# Editing a minibinder against a Microbacterium LGFP repeat protein

The binder covered a patch of an LGFP repeat-containing protein from Microbacterium, made of one face of a short helix, the glycine- and proline-rich loops after it, and part of a strand. The target sequence may be a single domain of the protein.

Target: SAGPYRANYLAAGGPSGPWGWPTGAAACRLAGGGCTMSFQAGVVAWSTATGSVLIPQILATEWTRRGATDSALGYPTAPATVSGTVTTQRFQNGTLAYDASTKTYS

Starting minibinder, 89 residues: MTKEQDEIMKEIVYDVLENYDVKTVEENLKVLEDLVKKMEEKAKEKGIEPLSKVEIYKIWKRVAQMFLSEEEYEEFRKIAEKKIKELEQ

Predicted starting complex, target first:
């Protein structure tokens, strides 16, 4: 049986894609039954409900501070988007954004 | 790791991900040795220093987690770490 990341990683371009190299061990049996794994670009979080979704490092830092998979946000559900100076990402229970111009999270 | 080494390693790992059946411990162990050969060949073609075996094994050890079950990965990891330790002696 293959792990949950293979197809998504290859489809995203593998190590040359937006995730880059894995940089740490996978952690599983998390809240919601999922896994996280660190990559050069951030943290990829996986659950059966959401699939594998990259959280860019700038957002992953704050998500982790809030409790990561135990946080009120839960797992990411869509790729992060950038509009101007603001990086935003949808999660199961809300959104997380970082504004580079003010260096603030919301 | 230099930028050129990183670029070569990304290319050969992408090729392995696309073309190898990496579903078993045995196949992932074969990949370790094949990656060393591919790195040596590509680095020679470009006239640069290849990544060391230790660095190659460490990269694939992390990548292999994406393909193997937790139980299979533990078996693979123990073997790979033993190989790394032997090289570092």
């Amino acid at each position: 049986s293959a792990g949950p990341y293979r197809a998504n990683y290859l489809a995203a371009g593998g190590p040359s894609g937006p995730w880059g190299w894995p940089t740490g061990a996978a952690a599983c049996r998390l809240a919601g039954g999922g896994c996280t794994m660190s990559f050069q670009a951030g943290v990829v979080a996986w659950s059966t409900a959401t699939g594998s979704v990259l959280i860019p490092q700038i957002l992953a830092t704050e998500w982790t501070r809030r409790g990561a998979t135990d946080s009120a946000l839960g797992y990411p559900t869509a790729p992060a988007t950038v509009s101007g100076t603001v990086t935003t990402q949808r999660f199961q229970n809300g959104t997380l954004a970082y504004d580079a111009s003010t260096k603030t999270y919301s | 790791m230099t930028k050129e080494q990183d670029e070569i390693m990304k290319e050969i790992v992408y090729d392995v991900l696309e073309n190898y059946d990496v579903k078993t411990v045995e196949e992932n162990l074969k990949v370790l040795e094949d990656l060393v050969k591919k790195m040596e060949e590509k680095a020679k073609e470009k006239g640069i220093e290849p990544l060391s075996k230790v660095e190659i094994y460490k990269i694939w050890k992390r990548v292999a987690q994406m393909f193997l079950s937790e139980e299979e990965y533990e078996e693979f990891r123990k073997i790979a770490e033993k190989k790394i330790k032997e090289l570092e002696q």

Computation supplied every structure and every change in binding described here, and no measurement confirmed them.

At the start, the binder's helix 1 ran across target Y9, L10, P15 and W21. Its helix 3 met the loop from target W21 to A26 and reached target Y5, R6, M37 and F39, while binder E70 formed a salt bridge with target R29. Each new design was made from the working design, the best so far, and replaced it only if predicted to be better. All edits were to the binder.

## Design 1: K10F

Binder K10, in helix 1, lay against target P15 and W21. Taken alone, the K10F variant may well bind far less tightly than the working design. No reliable pose emerged. Aromatic rings often pair well with proline and tryptophan, but a rigid ring may not have fitted where lysine's flexible chain had lain.

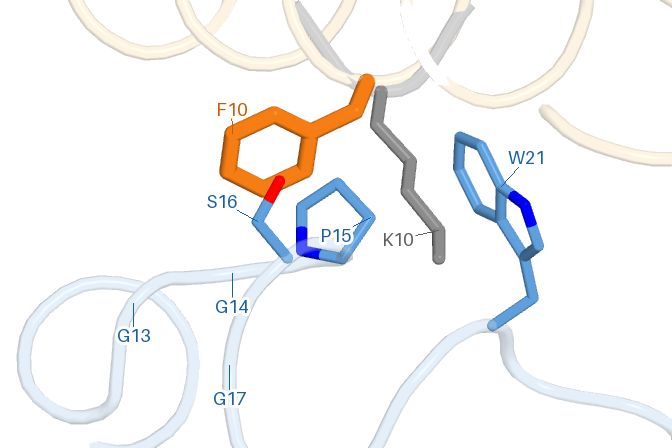
K10F near target P15, S16 and W21, with the variant laid onto the earlier pose, the old side chain gray, the new one orange and target residues blue. Dashes in these pictures mark polar contacts in a single prediction; the text follows the consensus of the predictions, so the two can differ.

## Design 2: M9L, V13I, Q65S

In helix 1, M9 touched target W21, and V13 touched target P15 and W21. Q65, in helix 3, hydrogen-bonded to the backbone of target G24 and A26 and rested on A25 and M37. The variant was predicted to bind worse.

L9 and I13 both met target W21, but I13 missed P15. S65 kept target A25 and A26 while losing G24 and M37, presumably for lack of reach. Neighboring contacts also shifted, and no one edit could be blamed.

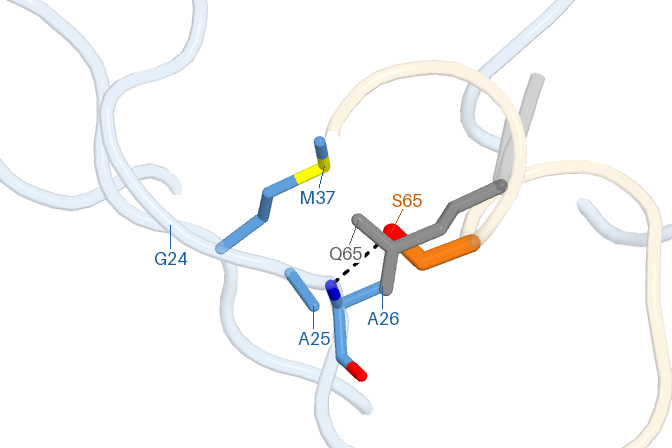
Q65S with target G24, A25, A26 and M37.

## Design 3: K10V, V63F, L68Y

K10 rested on target P15 and W21, V63 in helix 3 sat against target W21 and P22, and loop residue L68 grazed target S1 and G3. Carrying these edits, the modelled complex appeared far less stable.

V10 kept lysine's partners, F63 added target Y9 and P15, and Y68 only brushed target A2. Binder V13 lost target P15, so the large ring may have crowded the interface, though its effect was not isolated.

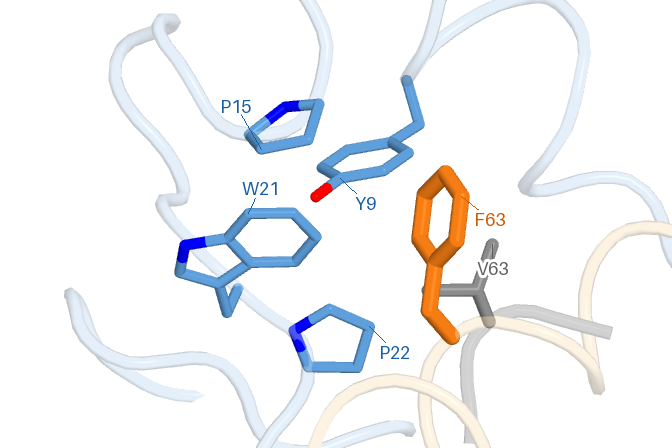
V63F with target Y9, P15, W21 and P22.

## Design 4: K10L, V63L, F67N

K10 and V63 flanked target W21. F67, in helix 3, leaned on target R6 and shared a backbone hydrogen bond with target G3. Predicted engagement of the target waned sharply.

The binder took a different pose, with L10 on target Y9, P15, W21 and P22, L63 on target W21 and T23, and N67 hydrogen-bonded to the target T23 backbone. Together, the edits apparently undermined the original fit.

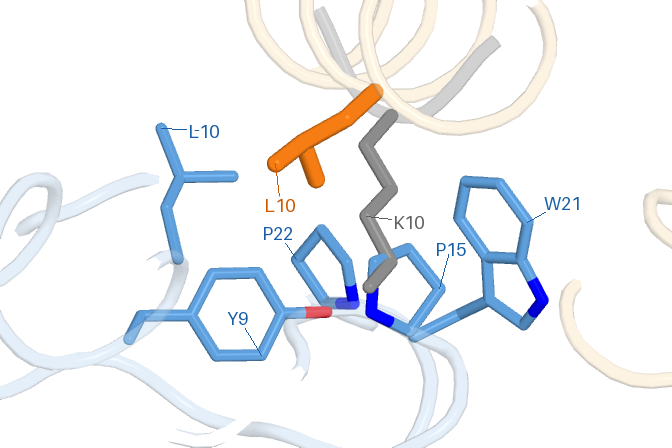
K10L with target Y9, L10, P15, W21 and P22, the old binder laid onto the new pose.

## Design 5: D6F, L17W, S69K

In helix 1, D6 hydrogen-bonded to target W21 and L17 touched target Y9. Loop residue S69 skimmed target S1. By prediction, this variant may well bind far less tightly than the working design.

It found no dependable pose. Phenylalanine could not accept aspartate's hydrogen bond, and tryptophan may have been too bulky beside target Y9, but these explanations could not be separated.

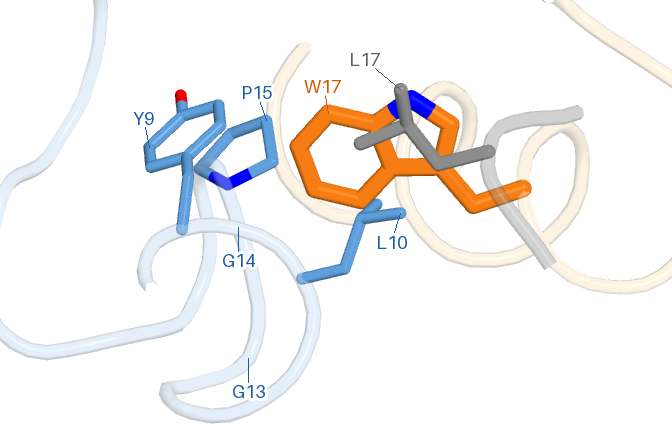
L17W with target Y9, L10, G13, G14 and P15.

## Design 6: I59E

I59, in helix 3, lay against target W21. The I59E variant was expected to bind worse. Glutamate still touched the tryptophan, but placing a charge against that largely nonpolar ring probably cost hydration and gave poorer packing than isoleucine.

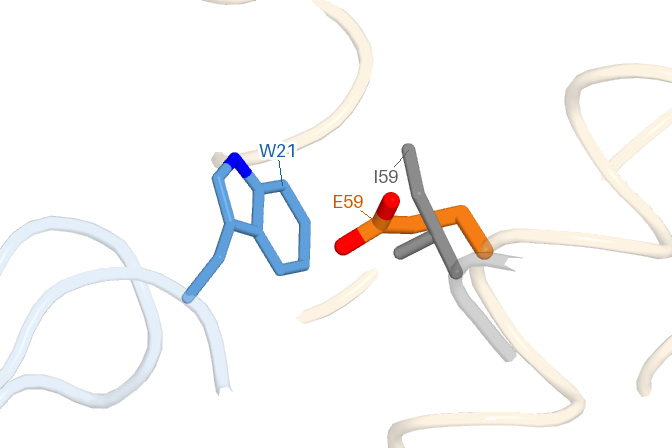
I59E with target W21.

## Design 7: K10L

This edit again replaced the lysine lying on target P15 and W21, now by itself. Carrying K10L, the computed complex appeared far less stable, and no pose could be trusted. K10L was therefore enough to explain a loss like that of design 4. As with phenylalanine, added hydrophobicity seemed a poor substitute for a slender chain with a water-friendly tip.

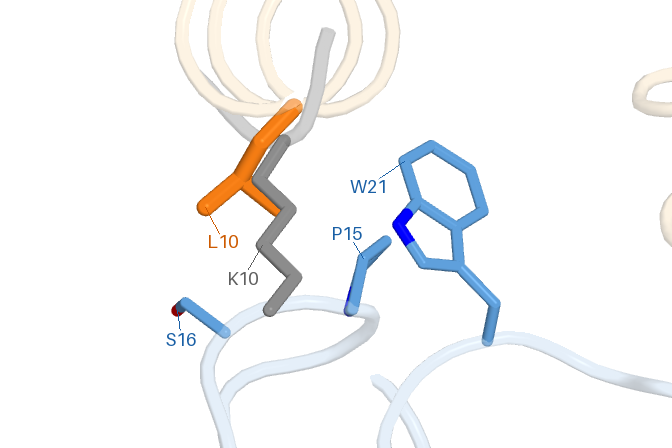
K10L with target P15, S16 and W21.

## Design 8: D21E

D21, in the loop after helix 1, had no lasting contact with the target. Predicted engagement intensified, and D21E entered the working design.

The longer glutamate made no lasting contact either, and binder R62 lost its hydrogen bond to the target P22 backbone. The contacts did not explain the gain.

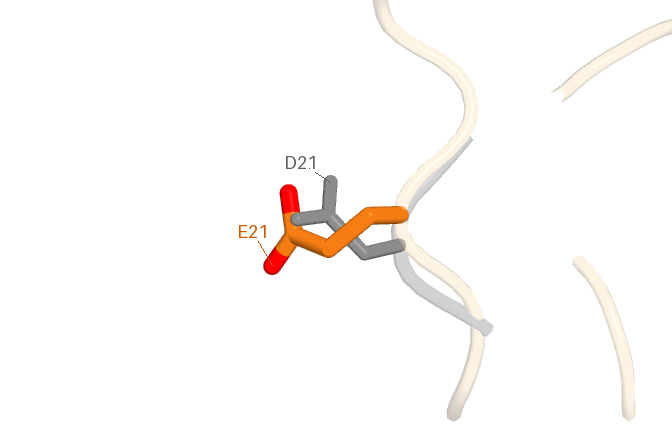
D21E, with no target residue near enough to draw.

## Design 9: V13A

V13 bridged target P15 and W21. On its own, V13A was predicted to make binding far less tight. Alanine kept W21 but lost P15, and binder Q65 let go of target G24 and M37. Removing two methyl groups probably left a gap that unsettled both contacting helices.

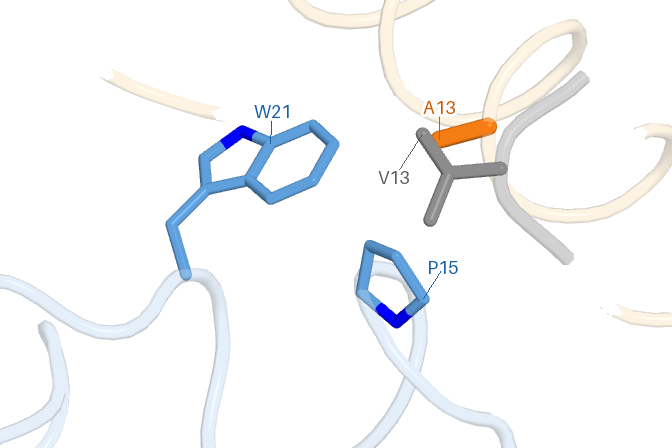
V13A with target P15 and W21.

## Design 10: D6E

D6 accepted a hydrogen bond from target W21. The D6E variant probably bound worse, according to the prediction. E6 kept the bond, and binder R62 regained its bond to target P22, so no missing contact explained the decline. The longer side chain may have paid more to hold the same geometry.

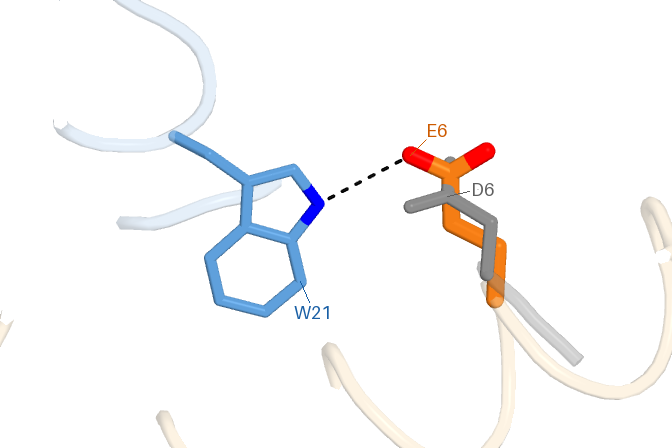
D6E with target W21.

## Design 11: K10Q

K10 still lay along target P15 and W21. With K10Q, the modelled complex appeared less stable. Glutamine kept both partners and also touched target S16. The loss was milder than with phenylalanine or leucine, suggesting that an unbranched stem with a polar end suited the site, and that lysine's extra length or charge helped further.

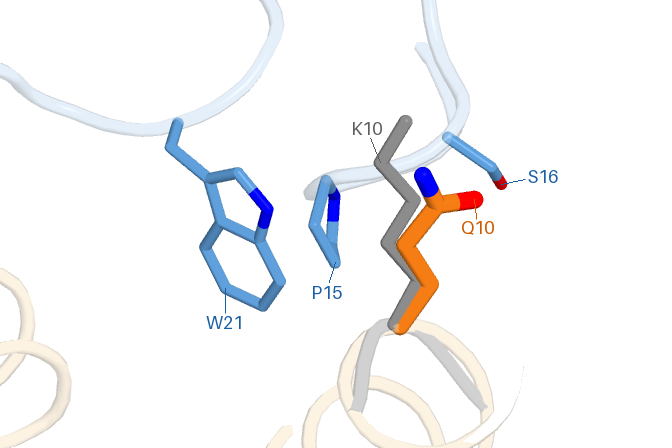
K10Q with target P15, S16 and W21.

## Design 12: L17P

L17 rested on target Y9 and, in the working design, made a backbone hydrogen bond with target R6. Computed engagement fell steeply.

P17 held no steady contact. Binder V13 lost target P15, binder Y14 lost target L10 and G13, and binder Y20 moved onto P15. Proline lacks the amide hydrogen a helix needs, so it probably distorted the end of helix 1.

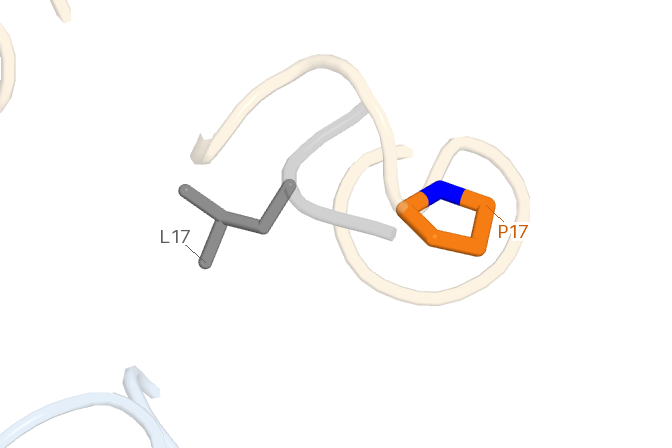
L17P, the old binder laid onto the new pose, with no target residue near enough to draw.

## Design 13: R62Y

R62, in helix 3, lay on target P22 and T23. Taken alone, R62Y may well tighten binding, the prediction indicated, and it joined D21E in the working design.

Tyrosine extended the contact to target G24 and A25, its flat ring plausibly suiting a loop whose small side chains left the backbone exposed. Binder Y14 traded target G13 for P15, binder L17 also reached P15, and binder E21 now formed a salt bridge with target R6.

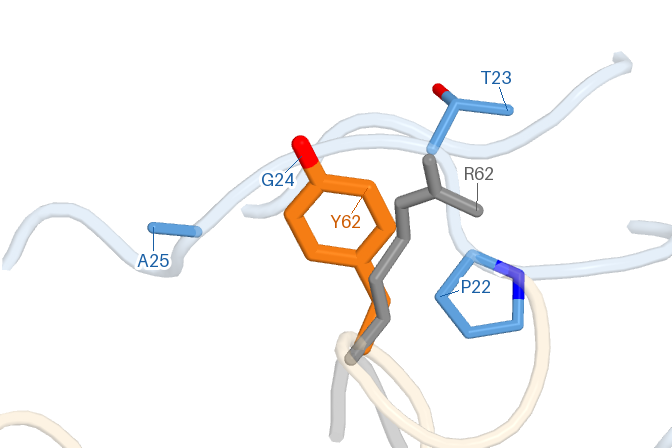
R62Y with target P22, T23, G24 and A25.

## Design 14: L35M

L35, in helix 2, made no persistent contact with the target. The L35M variant was predicted to bind about equally and was not kept. Methionine also stayed off the interface, and some contacts of binder V63 and Q65 shifted without net effect. A similar hydrophobic residue seemed acceptable here.

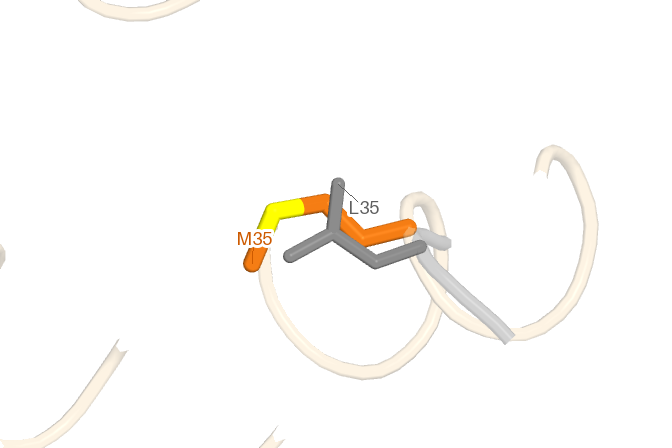
L35M, with no target residue near enough to draw.

## Design 15: V16Y, E18K, F76Y

In helix 1, V16 grazed target R6, and E18 grazed target R6 and L10. F76, in helix 4, had no regular target contact. Carrying these edits, the computed complex appeared more stable, and all three passed into the working design.

Y16 and K18 remained at the fringe and Y76 stayed off the interface. The contacts offered no explanation, and no edit could be credited individually.

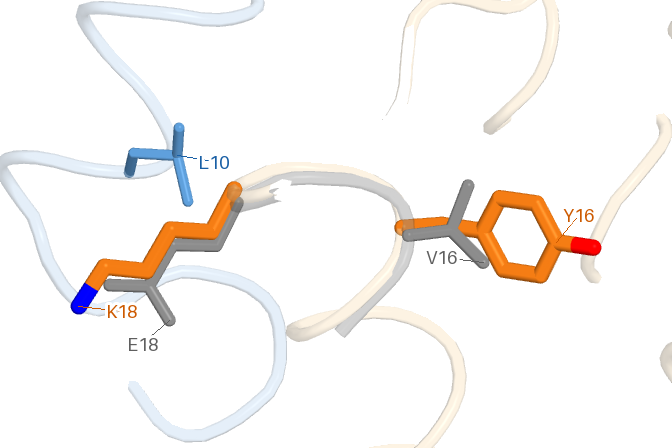
E18K and V16Y with target L10.

## Design 16: D6K, K10H, E21Y

D6 hydrogen-bonded to target W21, K10 now touched target P15, S16 and W21, and E21 paired with target R6. Engagement was predicted to wane.

H10 stayed on target P15 and W21 and hydrogen-bonded to S16, but K6 and Y21 made no stable contact. Losing both acidic partners was a plausible cause, although the replacement of K10 may have contributed.

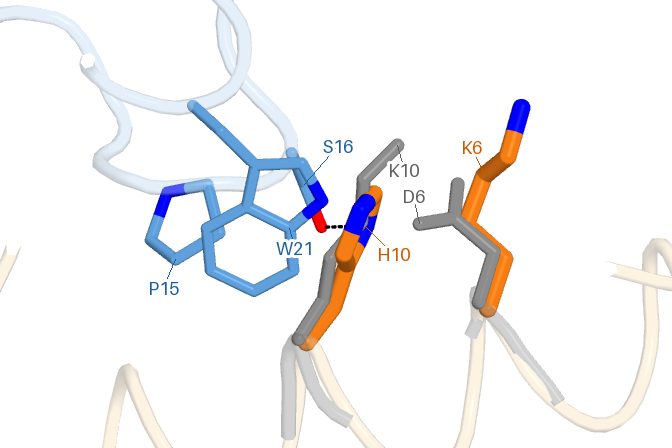
K10H and D6K with target P15, S16 and W21.

## Design 17: Y16M

Y16 only brushed target R6. The Y16M variant was expected to bind about as tightly as the working design, which kept its tyrosine. Methionine made the same glancing contact, suggesting that the gain in design 15 had not required an aromatic ring here.

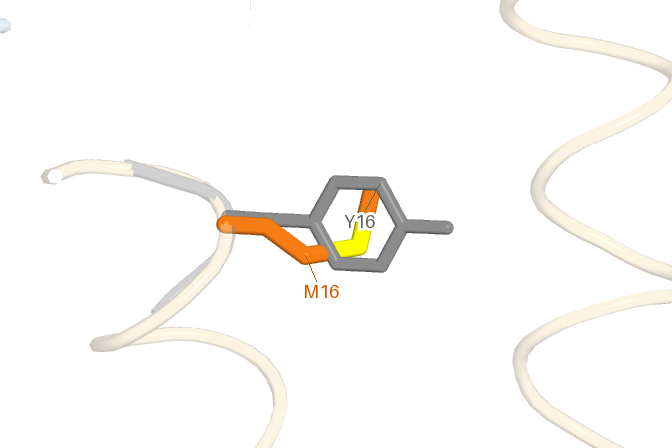
Y16M, with no target residue near enough to draw.

## Design 18: E21M, Y62E, V63L

E21 formed the salt bridge with target R6, Y62 covered target P22, T23 and G24, and V63 touched target W21 and P22. The variant was predicted to bind far worse.

No credible pose remained. The edits removed the charge pair, replaced the ring with an acid and enlarged a residue next to target W21. Any of these could have contributed.

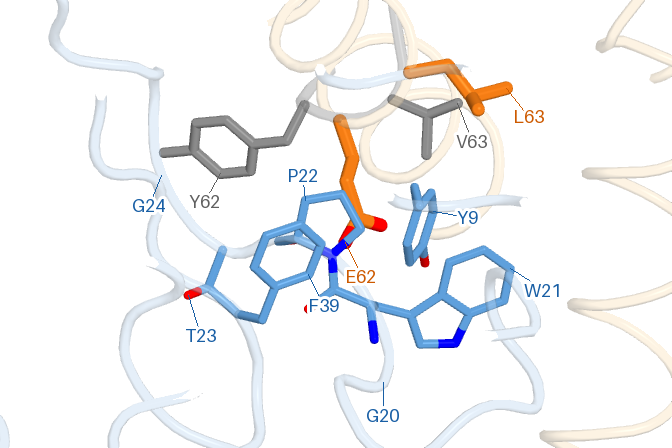
Y62E and V63L near target W21, P22, T23 and G24, the variant laid onto the earlier pose.

## Design 19: K18T, N19S, M66F

At the end of helix 1, K18 skimmed target R6 and L10, and N19 skimmed R6. M66, in helix 3, sat among target Y5, R6, Y9, M37 and F39. The modelled complex appeared about as stable as before, and the edits were not kept.

T18 settled on target L10, S19 had no steady contact, and binder Y14 lost target P15. F66 retained all of methionine's partners, so this aromatic-rich site seemed to have room for a ring, though offsetting effects were possible.

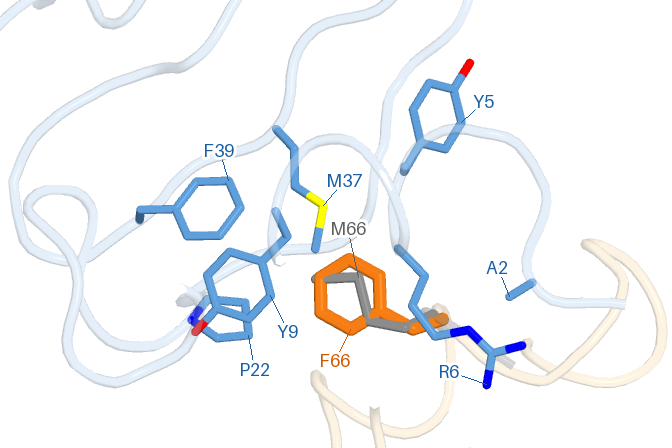
M66F with target A2, Y5, R6, Y9, P22, M37 and F39.

## The resulting design

Design 15 was the best overall, carrying V16Y, E18K, D21E, R62Y and F76Y. It was predicted to bind far better than the starting design, with a confidently modelled interface.

Final sequence: MTKEQDEIMKEIVYDYLKNYEVKTVEENLKVLEDLVKKMEEKAKEKGIEPLSKVEIYKIWKYVAQMFLSEEEYEEYRKIAEKKIKELEQ

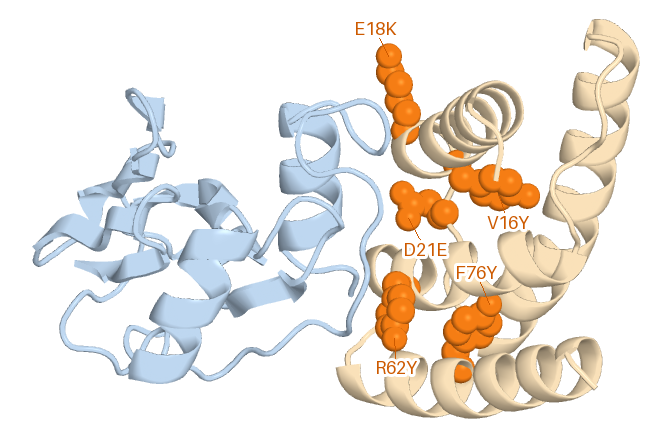
The whole final complex, with the target pale blue, the binder pale orange and side chains that differ from the start as orange spheres.

## What this target wants from a binder

The predictions favored a close fit around target W21 and P15. Binder D6 supplied a hydrogen bond to W21, where aspartate outperformed glutamate, and binder M9, K10, V13, I59 and V63 supplied the packing. Position 10 did best with lysine, position 13 needed more bulk than alanine, and position 59 preferred a nonpolar side chain to an acid.

Along the target loop from P22 to A26, the predictions favored tyrosine at binder position 62, with Q65 bonding to the backbone. Binder position 66 met the patch around target Y5, Y9, M37 and F39 with a large hydrophobic side chain, either methionine or possibly phenylalanine. Binder Y14 and L17 covered target L10 and P15. Target R6 was held by the backbone of binder L17 and Y20, the ring of F67 and the charge of E21. Binder positions 16 and 35 tolerated methionine.

The predictions argued against phenylalanine or leucine at binder position 10, alanine at 13, proline at 17 and glutamate at 59. Every design with a larger residue at 63 also fared far worse, though always alongside other edits.